User: What is the target, and where does the binder sit?

Expert: It is a 4'-phosphopantetheinyl transferase domain-containing protein. The binder, a nanobody, sits across helices, strands and loops, mainly using CDR2 and CDR3. All structures and effects here come from computed predictions, not measurements.

User: Here are the sequences, each numbered sequentially.

Target: MPLVRDEFIKPDVRLAVWRLTEAVEDFVVPRQLDLSMMRSDSRKCEVLAIYALLAHMTGRDGLLIDHDETGRPSVPGWKLGISHTKGWAALIMSKMRTVAIDIEYQSERVARVSDRFLRPDEKRGTVSCQLISWSAKETVYKLLSEENLQFSEMRLKTFEESDQGVVEVEDLKKPKSVMVNFELNKDYVLTYAVE

Starting nanobody: QVQLVESGGGLVQAGGSLRLSCAASGFTGTIEVMAWYRQAPGKEREWVAAIFLELGTIRYADSVKGRFTISRDNAKNTVYLQMNSLKPEDTAVYYCNVKAREKFDPKESYWGQGTQVTVSA

Structure prediction before any mutation:
Amino acid sequence: MPLVRDEFIKPDVRLAVWRLTEAVEDFVVPRQLDLSMMRSDSRKCEVLAIYALLAHMTGRDGLLIDHDETGRPSVPGWKLGISHTKGWAALIMSKMRTVAIDIEYQSERVARVSDRFLRPDEKRGTVSCQLISWSAKETVYKLLSEENLQFSEMRLKTFEESDQGVVEVEDLKKPKSVMVNFELNKDYVLTYAVE
Amino acid sequence: QVQLVESGGGLVQAGGSLRLSCAASGFTGTIEVMAWYRQAPGKEREWVAAIFLELGTIRYADSVKGRFTISRDNAKNTVYLQMNSLKPEDTAVYYCNVKAREKFDPKESYWGQGTQVTVSA
């Protein structure tokens, strides 16, 4: 079953996750969508899974996703956040709330480079916490895309490693806090935020 | 070492066409955005067109929509700007901008040196 999550995390916010198992030919391709810029079938499938999620969540087949100059995705009548990684695509949508989402497949690669995105005062000793930390900073970056935040401008508060939880991320550029929800399982880390 | 090399600028009469190229090399990570900006004398640098590689979305500034076309050669990491129906108001230095990063690295924004486009009346 490609649709592995579909839930309202708030009455006006819906989140869904798609497991990528298809070939390009298995998708219904929106007529106006041009995939020629994607270098691989794997990347085409990631894009097509996002459009399948969009059609599922809106009940409409003809929507095309646009991006503003900061890279924030949109469709008419909806605020949305998108993320895709090896094997997974995720979409979060709301009519009124700003939303962002990030999904990261499980990999030990993050441990070799965690000091590139963690501040000196952000100690993380496990791969899982490092991946959650990365994903949380990505989610805040996307949530506050007009600020163009750097990693050093986002400060993670302490959190406990668990299958789910919340991490507070401070925006040091325009002082405020963002509460980022995280989920961890054997396949991926998922983070999301709502404003 | 990351390098962006722009070419294709020059002098052209109003109504004419030019094609700008930006050859990107030295990237070890994923290119996320390829864009063109321009700066006219005495004005601030303004965005012209971009490709957002997350979904392959293309966006244009209103002032160039319908006249300019951005495109990419995936094999060469080269981005193009085909400029048709040029107007004197399009006179500017045109800059290539690429945003890229290796996963888990800081994002980096890279700029070319610029290429002059002059459109005579």

Does E102R in CDR3 improve recognition of the target?

Expert: Yes, predicted recognition improves, and this mutant becomes the parent, the design that further substitutions build on. The contacts don't explain why: binder Glu102 has no steady partner, and arginine lands near the like-charged target Arg116. Elsewhere, binder Asn77 gains a hydrogen bond to target Arg39.

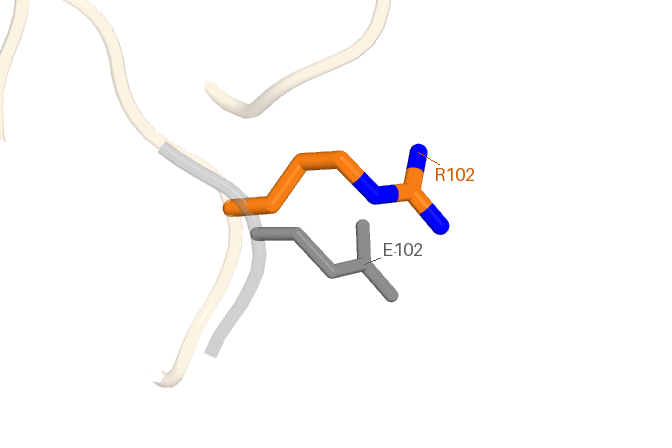
E102R, with no target residue close enough to draw; close-ups show old side chains gray, new ones orange and target residues blue. Dashes in these pictures mark polar contacts in a single prediction; the text goes by what most predictions agree on, which may be fewer bonds.

User: Would you expect T57Y in CDR2 to destabilise the complex?

Expert: Yes, it is likely destabilised. Binder Thr57 hydrogen-bonds to target His67 and the Ile65 backbone, while tyrosine engages only target Asp66. Neighbouring hydrogen bonds also disappear, suggesting the ring is too bulky here.

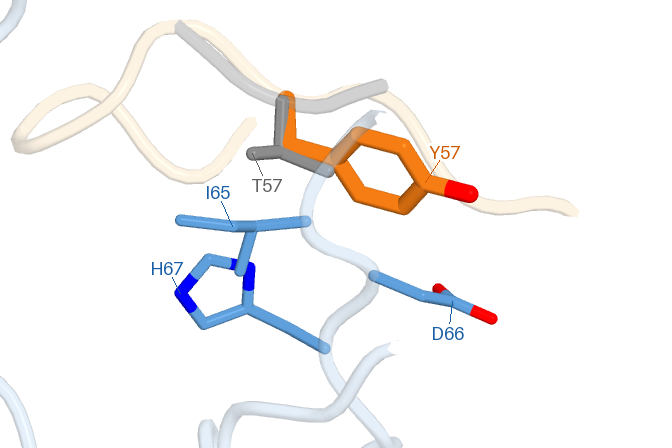
T57Y beside target Ile65, Asp66 and His67.

User: I only have budget for mutants that improve binding. Does I58G in CDR2 with R101T, D105N and P106K in CDR3 qualify?

Expert: It doesn't; predicted binding goes down. The binder loses salt bridges from Arg101 to target Glu138 and from Asp105 to target Arg116, plus packing from Ile58 on target Met37 and Pro106 on target Phe151. No single loss can be blamed.

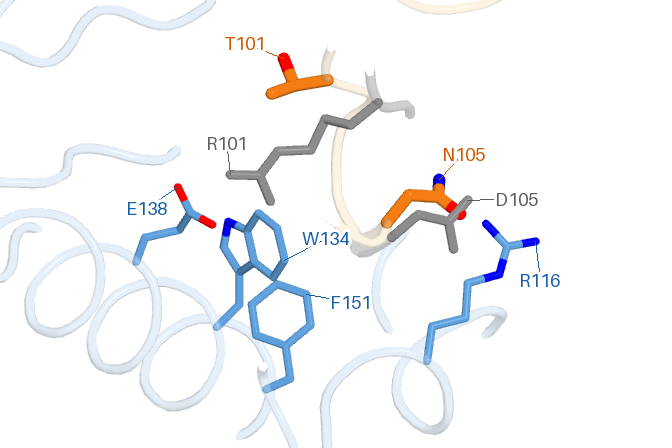
D105N and R101T near target Arg116, Trp134, Glu138 and Phe151.

User: Does R59E in CDR2 improve recognition?

Expert: No; predicted recognition is unaffected. Binder Arg59 forms a salt bridge with target Asp66. Glutamate puts a like charge there but hydrogen-bonds to the target His67 backbone, so the bridge seems dispensable.

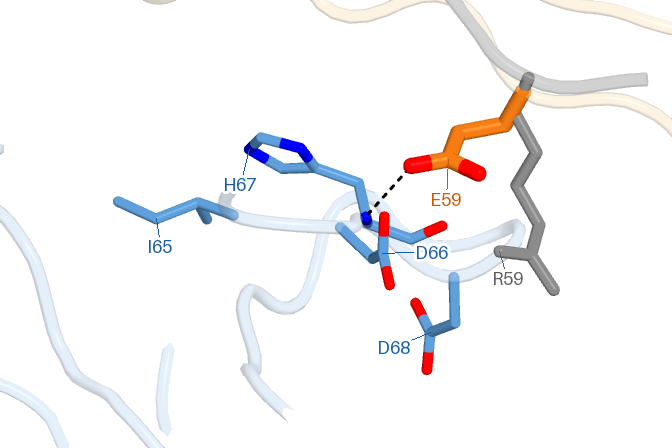
R59E beside target Asp66, His67 and Asp68.

User: Would G56L in CDR2 destabilise the complex?

Expert: No, stability likely stays the same. Binder Gly56 only grazes the target, whereas leucine rests against target Leu35, Met37 and Met38. Binder Glu54 loses hydrogen bonds to target Arg43 and His67, perhaps cancelling that hydrophobic gain.

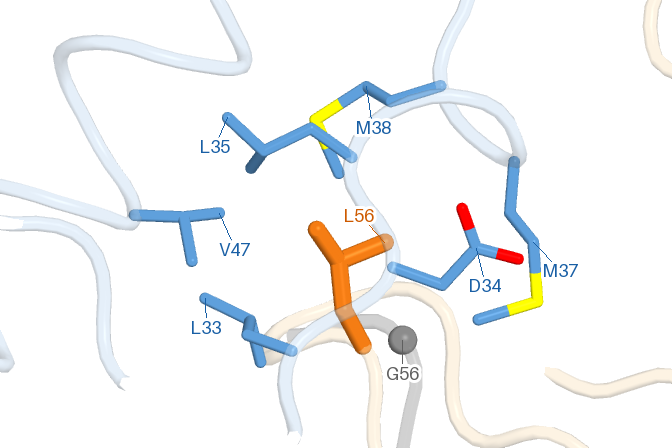
G56L near target Leu35, Met37 and Met38.

User: Does K107R in CDR3 earn a place in my budget?

Expert: It does; predicted binding goes up, making this the new parent. Binder Lys107 hydrogen-bonds to target Tyr141. Arginine lies against that ring and forms a salt bridge with target Glu138; its long, flat-ended side chain probably suits doing both.

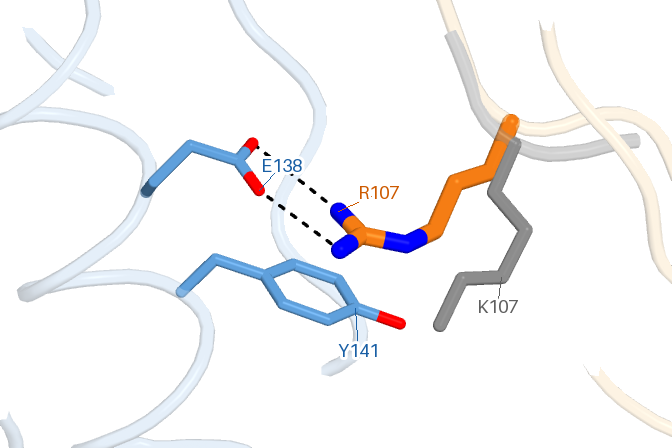
K107R with target Glu138 and Tyr141.

User: Does F104Y in CDR3 improve recognition?

Expert: No; modelled recognition is about the same, so the parent keeps phenylalanine. Binder Phe104 nestles among target Val110, Val113, Phe117, Leu131 and Trp134. Tyrosine trades target Leu131 for Arg109 and keeps the rest, so this hydrophobic pocket apparently accepts either ring.

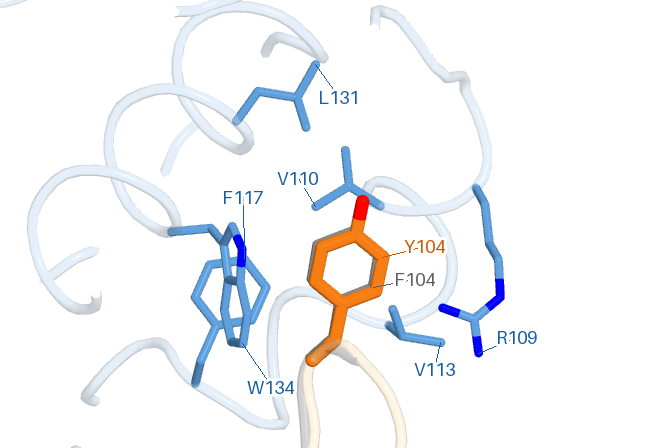
F104Y among target Arg109, Val110, Val113, Phe117, Leu131 and Trp134.

User: Would you expect I51D and L55M in CDR2, with K103S and F104V in CDR3, to destabilise the complex?

Expert: Yes, it is likely destabilised severely. Binder Asp51 loses isoleucine's contact with target Met37, Ser103 loses lysine's salt bridge with target Glu104, and the small Val104 misses target Val113, Phe117 and Leu131. Binder Met55 newly reaches target Ile50 and Tyr51, but its own effect cannot be separated.

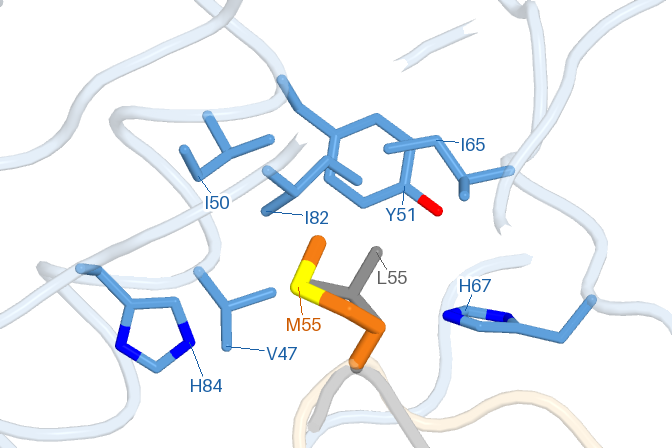
L55M near target Val47, Ile50, Tyr51, His67 and Ile82.

User: Does R59L in CDR2 qualify for my budget?

Expert: It doesn't; predicted binding is flat. Leucine gives up arginine's bonds to target Asp66 and the His67 backbone, and leans on target Asp68 and Glu69. Binder position 59 looks tolerant of very different chemistry.

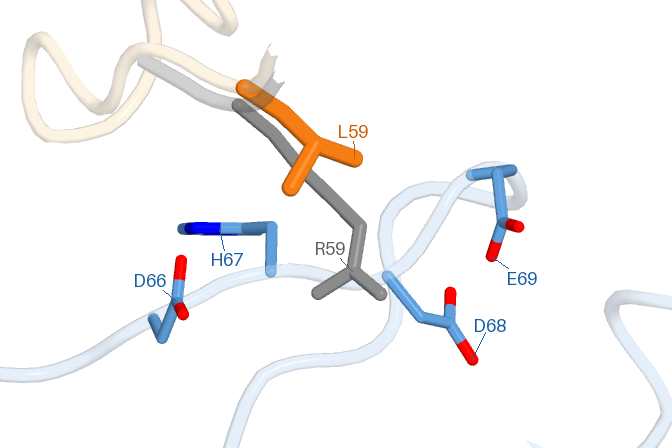
R59L beside target Asp66, His67, Asp68 and Glu69.

User: Does F104L in CDR3 give better recognition?

Expert: No, predicted recognition worsens. Leucine swaps target Leu131 for Arg109, just as tyrosine does, so contact partners alone don't explain the drop. A broad aromatic ring probably fills the pocket better than a branched chain.

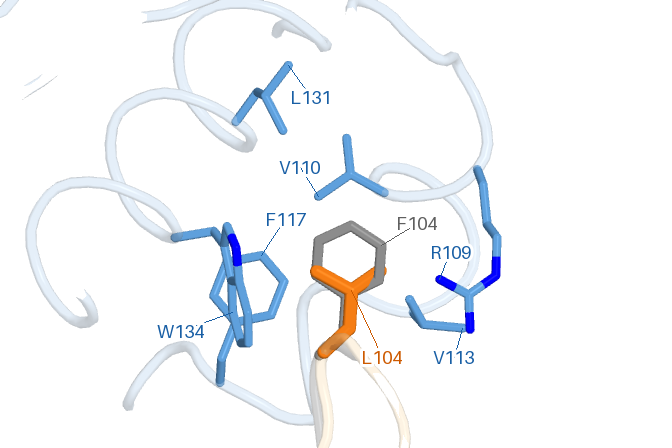
F104L among target Val110, Val113, Phe117, Leu131 and Trp134.

User: Would D105S in CDR3 destabilise the complex?

Expert: No, stability is likely unchanged. Binder Asp105's salt bridge with target Arg116 becomes a hydrogen bond from serine, suggesting a neutral polar partner is enough.

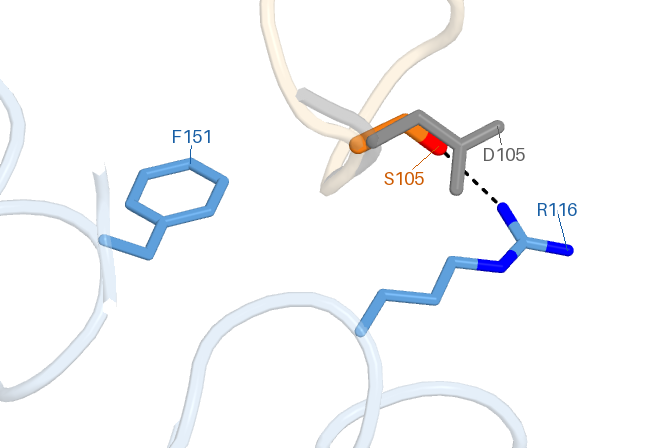
D105S near target Arg116 and Phe151.

User: Is F104R in CDR3 worth my budget?

Expert: No; predicted binding falls. Arginine forms a salt bridge with target Glu104, but binder Lys103 loses its own bridge to that residue. Phenylalanine's contacts with target Val110 and Leu131 also go, and a charge probably suits this greasy pocket poorly.

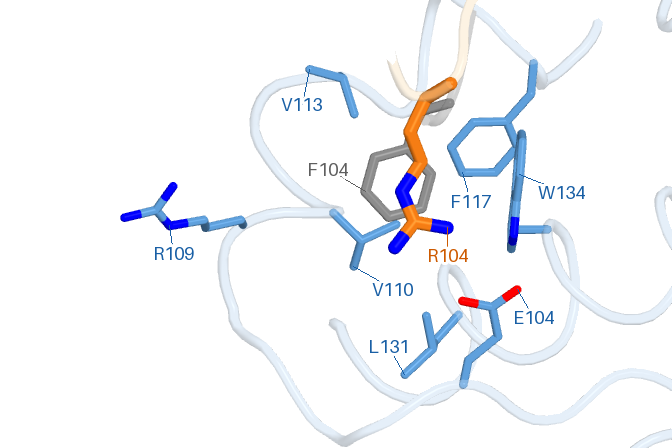
F104R with target Glu104, Val110, Val113, Phe117, Leu131 and Trp134.

User: Does G29A in CDR1, with L55F and R59N in CDR2 and F104Y in CDR3, improve recognition?

Expert: Yes, predicted recognition improves, and all four enter the parent. Binder Phe55 keeps leucine's contacts with target Val47, Ile65 and His67, and adds Ile50, Tyr51 and Ile82. Binder Asn59 hydrogen-bonds to target Asp66 and the His67 backbone, while Ala29 makes no steady contact. F104Y alone is neutral and position 59 seems tolerant, so fuller hydrophobic packing by Phe55 is a plausible cause, though no mutant isolates it.

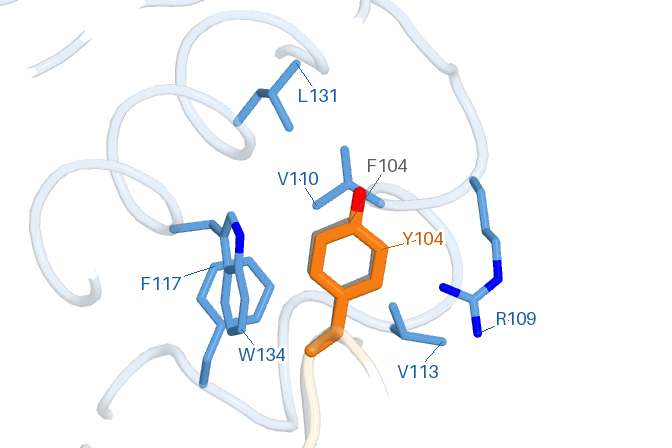
F104Y among target Arg109, Val110, Val113, Phe117 and Trp134.

User: Would L53F, E54Y, T57K and I58R, all in CDR2, destabilise the complex?

Expert: Yes, a large destabilisation is predicted, despite new bonds. Binder Tyr54 keeps glutamate's hydrogen bond to target His84 and adds one to target Glu46, and Lys57 forms a salt bridge with target Asp66. However, binder Thr57's hold on target His67 is gone, Phe55 loses target Ile65, and Phe53 and Arg58 hardly reach the target. Together, the larger side chains may crowd the loop.

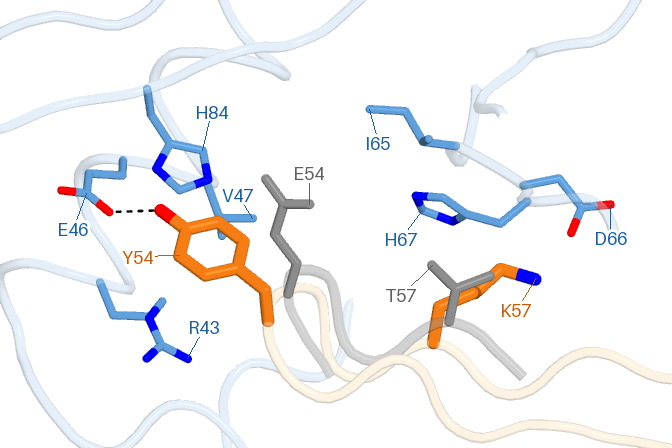
E54Y and T57K near target Arg43, Glu46, Asp66, His67 and His84.

User: Does F52S in CDR2 qualify for my budget?

Expert: It doesn't; predicted binding drops. Binder Phe52 lies against target His67, Glu69 and Gly71, whereas serine only brushes the surface. Binder Glu54 also loses target His84, and Phe55 loses target Val47, so the ring may brace the whole loop.

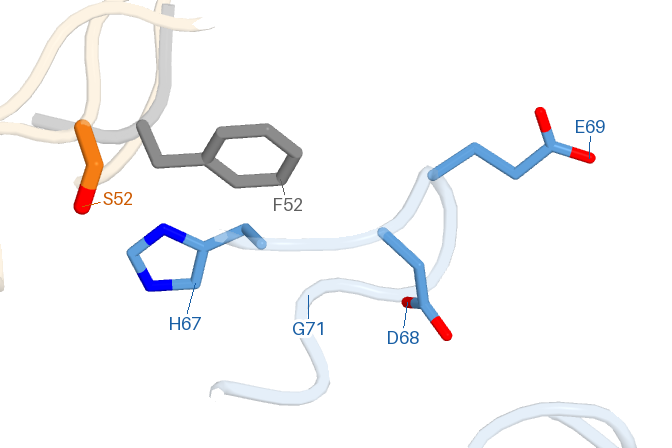
F52S beside target His67, Glu69 and Gly71.

User: Do F52E and F55L in CDR2, with Y104S and D105G in CDR3, improve recognition?

Expert: No, predicted recognition worsens, and the binder shifts position. Its Glu52 hydrogen-bonds to target His67 but loses Glu69 and Gly71, and its Leu55 loses target Ile50 and Tyr51. Binder Ser104 replaces pocket packing with backbone-involving hydrogen bonds, and Gly105 cannot pair with target Arg116. Removing three aromatic rings probably matters, but their shares are unknown.

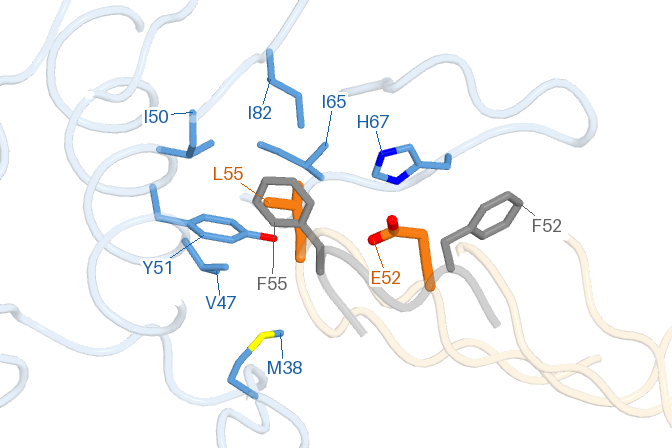
F55L and F52E near target Val47, Ile50, Tyr51 and His67.

User: Would you expect R107I in CDR3 to destabilise the complex?

Expert: Yes, it is likely destabilised. Isoleucine still touches target Tyr141 but cannot keep arginine's salt bridge with target Glu138, suggesting that packing alone is insufficient here.

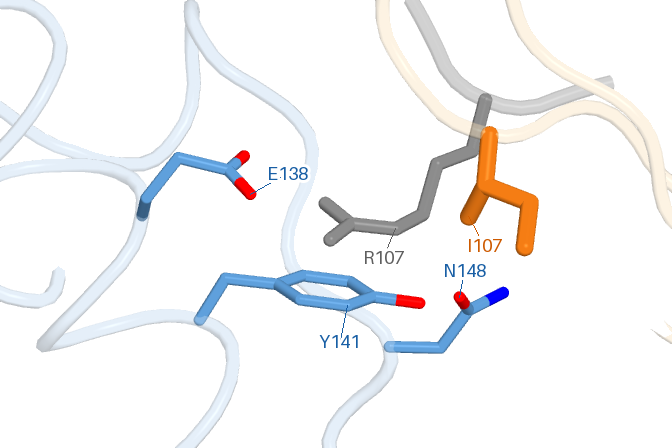
R107I with target Glu138 and Tyr141.

User: Which design is best overall?

Expert: The parent carrying G29A, L55F, R59N, E102R, F104Y and K107R. Its predicted binding is far better than the start's, and its modelled interface is confident.

Final nanobody: QVQLVESGGGLVQAGGSLRLSCAASGFTATIEVMAWYRQAPGKEREWVAAIFLEFGTINYADSVKGRFTISRDNAKNTVYLQMNSLKPEDTAVYYCNVKARRKYDPRESYWGQGTQVTVSA

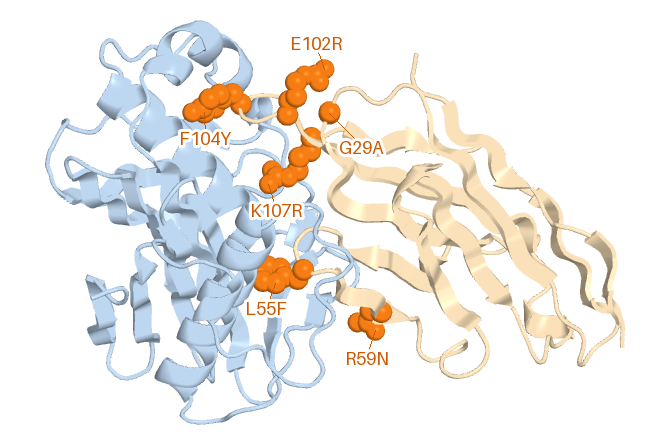
The final complex, target pale blue and binder pale orange, with side chains that differ from the start as orange spheres.

User: What does this target want from a binder?

Expert: The predictions favor aromatic anchors supported by polar contacts. In CDR3, they favor phenylalanine or tyrosine at binder position 104, in the pocket around target Val113, Phe117 and Trp134, and arginine at 107, against target Glu138 and Tyr141. Arginine also beats glutamate at binder position 102, for unclear reasons.

In CDR2, they favor binder Phe52 and the compact Thr57 against target His67. Binder Phe55 in the patch around target Val47, Ile50 and Tyr51 looks useful, as do the salt bridges from binder Arg101 and Lys103, though that evidence comes only from combined substitutions. Binder position 59 is tolerant, 56 accepts leucine, and 105 takes aspartate or serine.

The predictions argue against leucine or arginine at binder position 104, serine at 52, isoleucine at 107, tyrosine at 57, and enlarging several CDR2 side chains at once.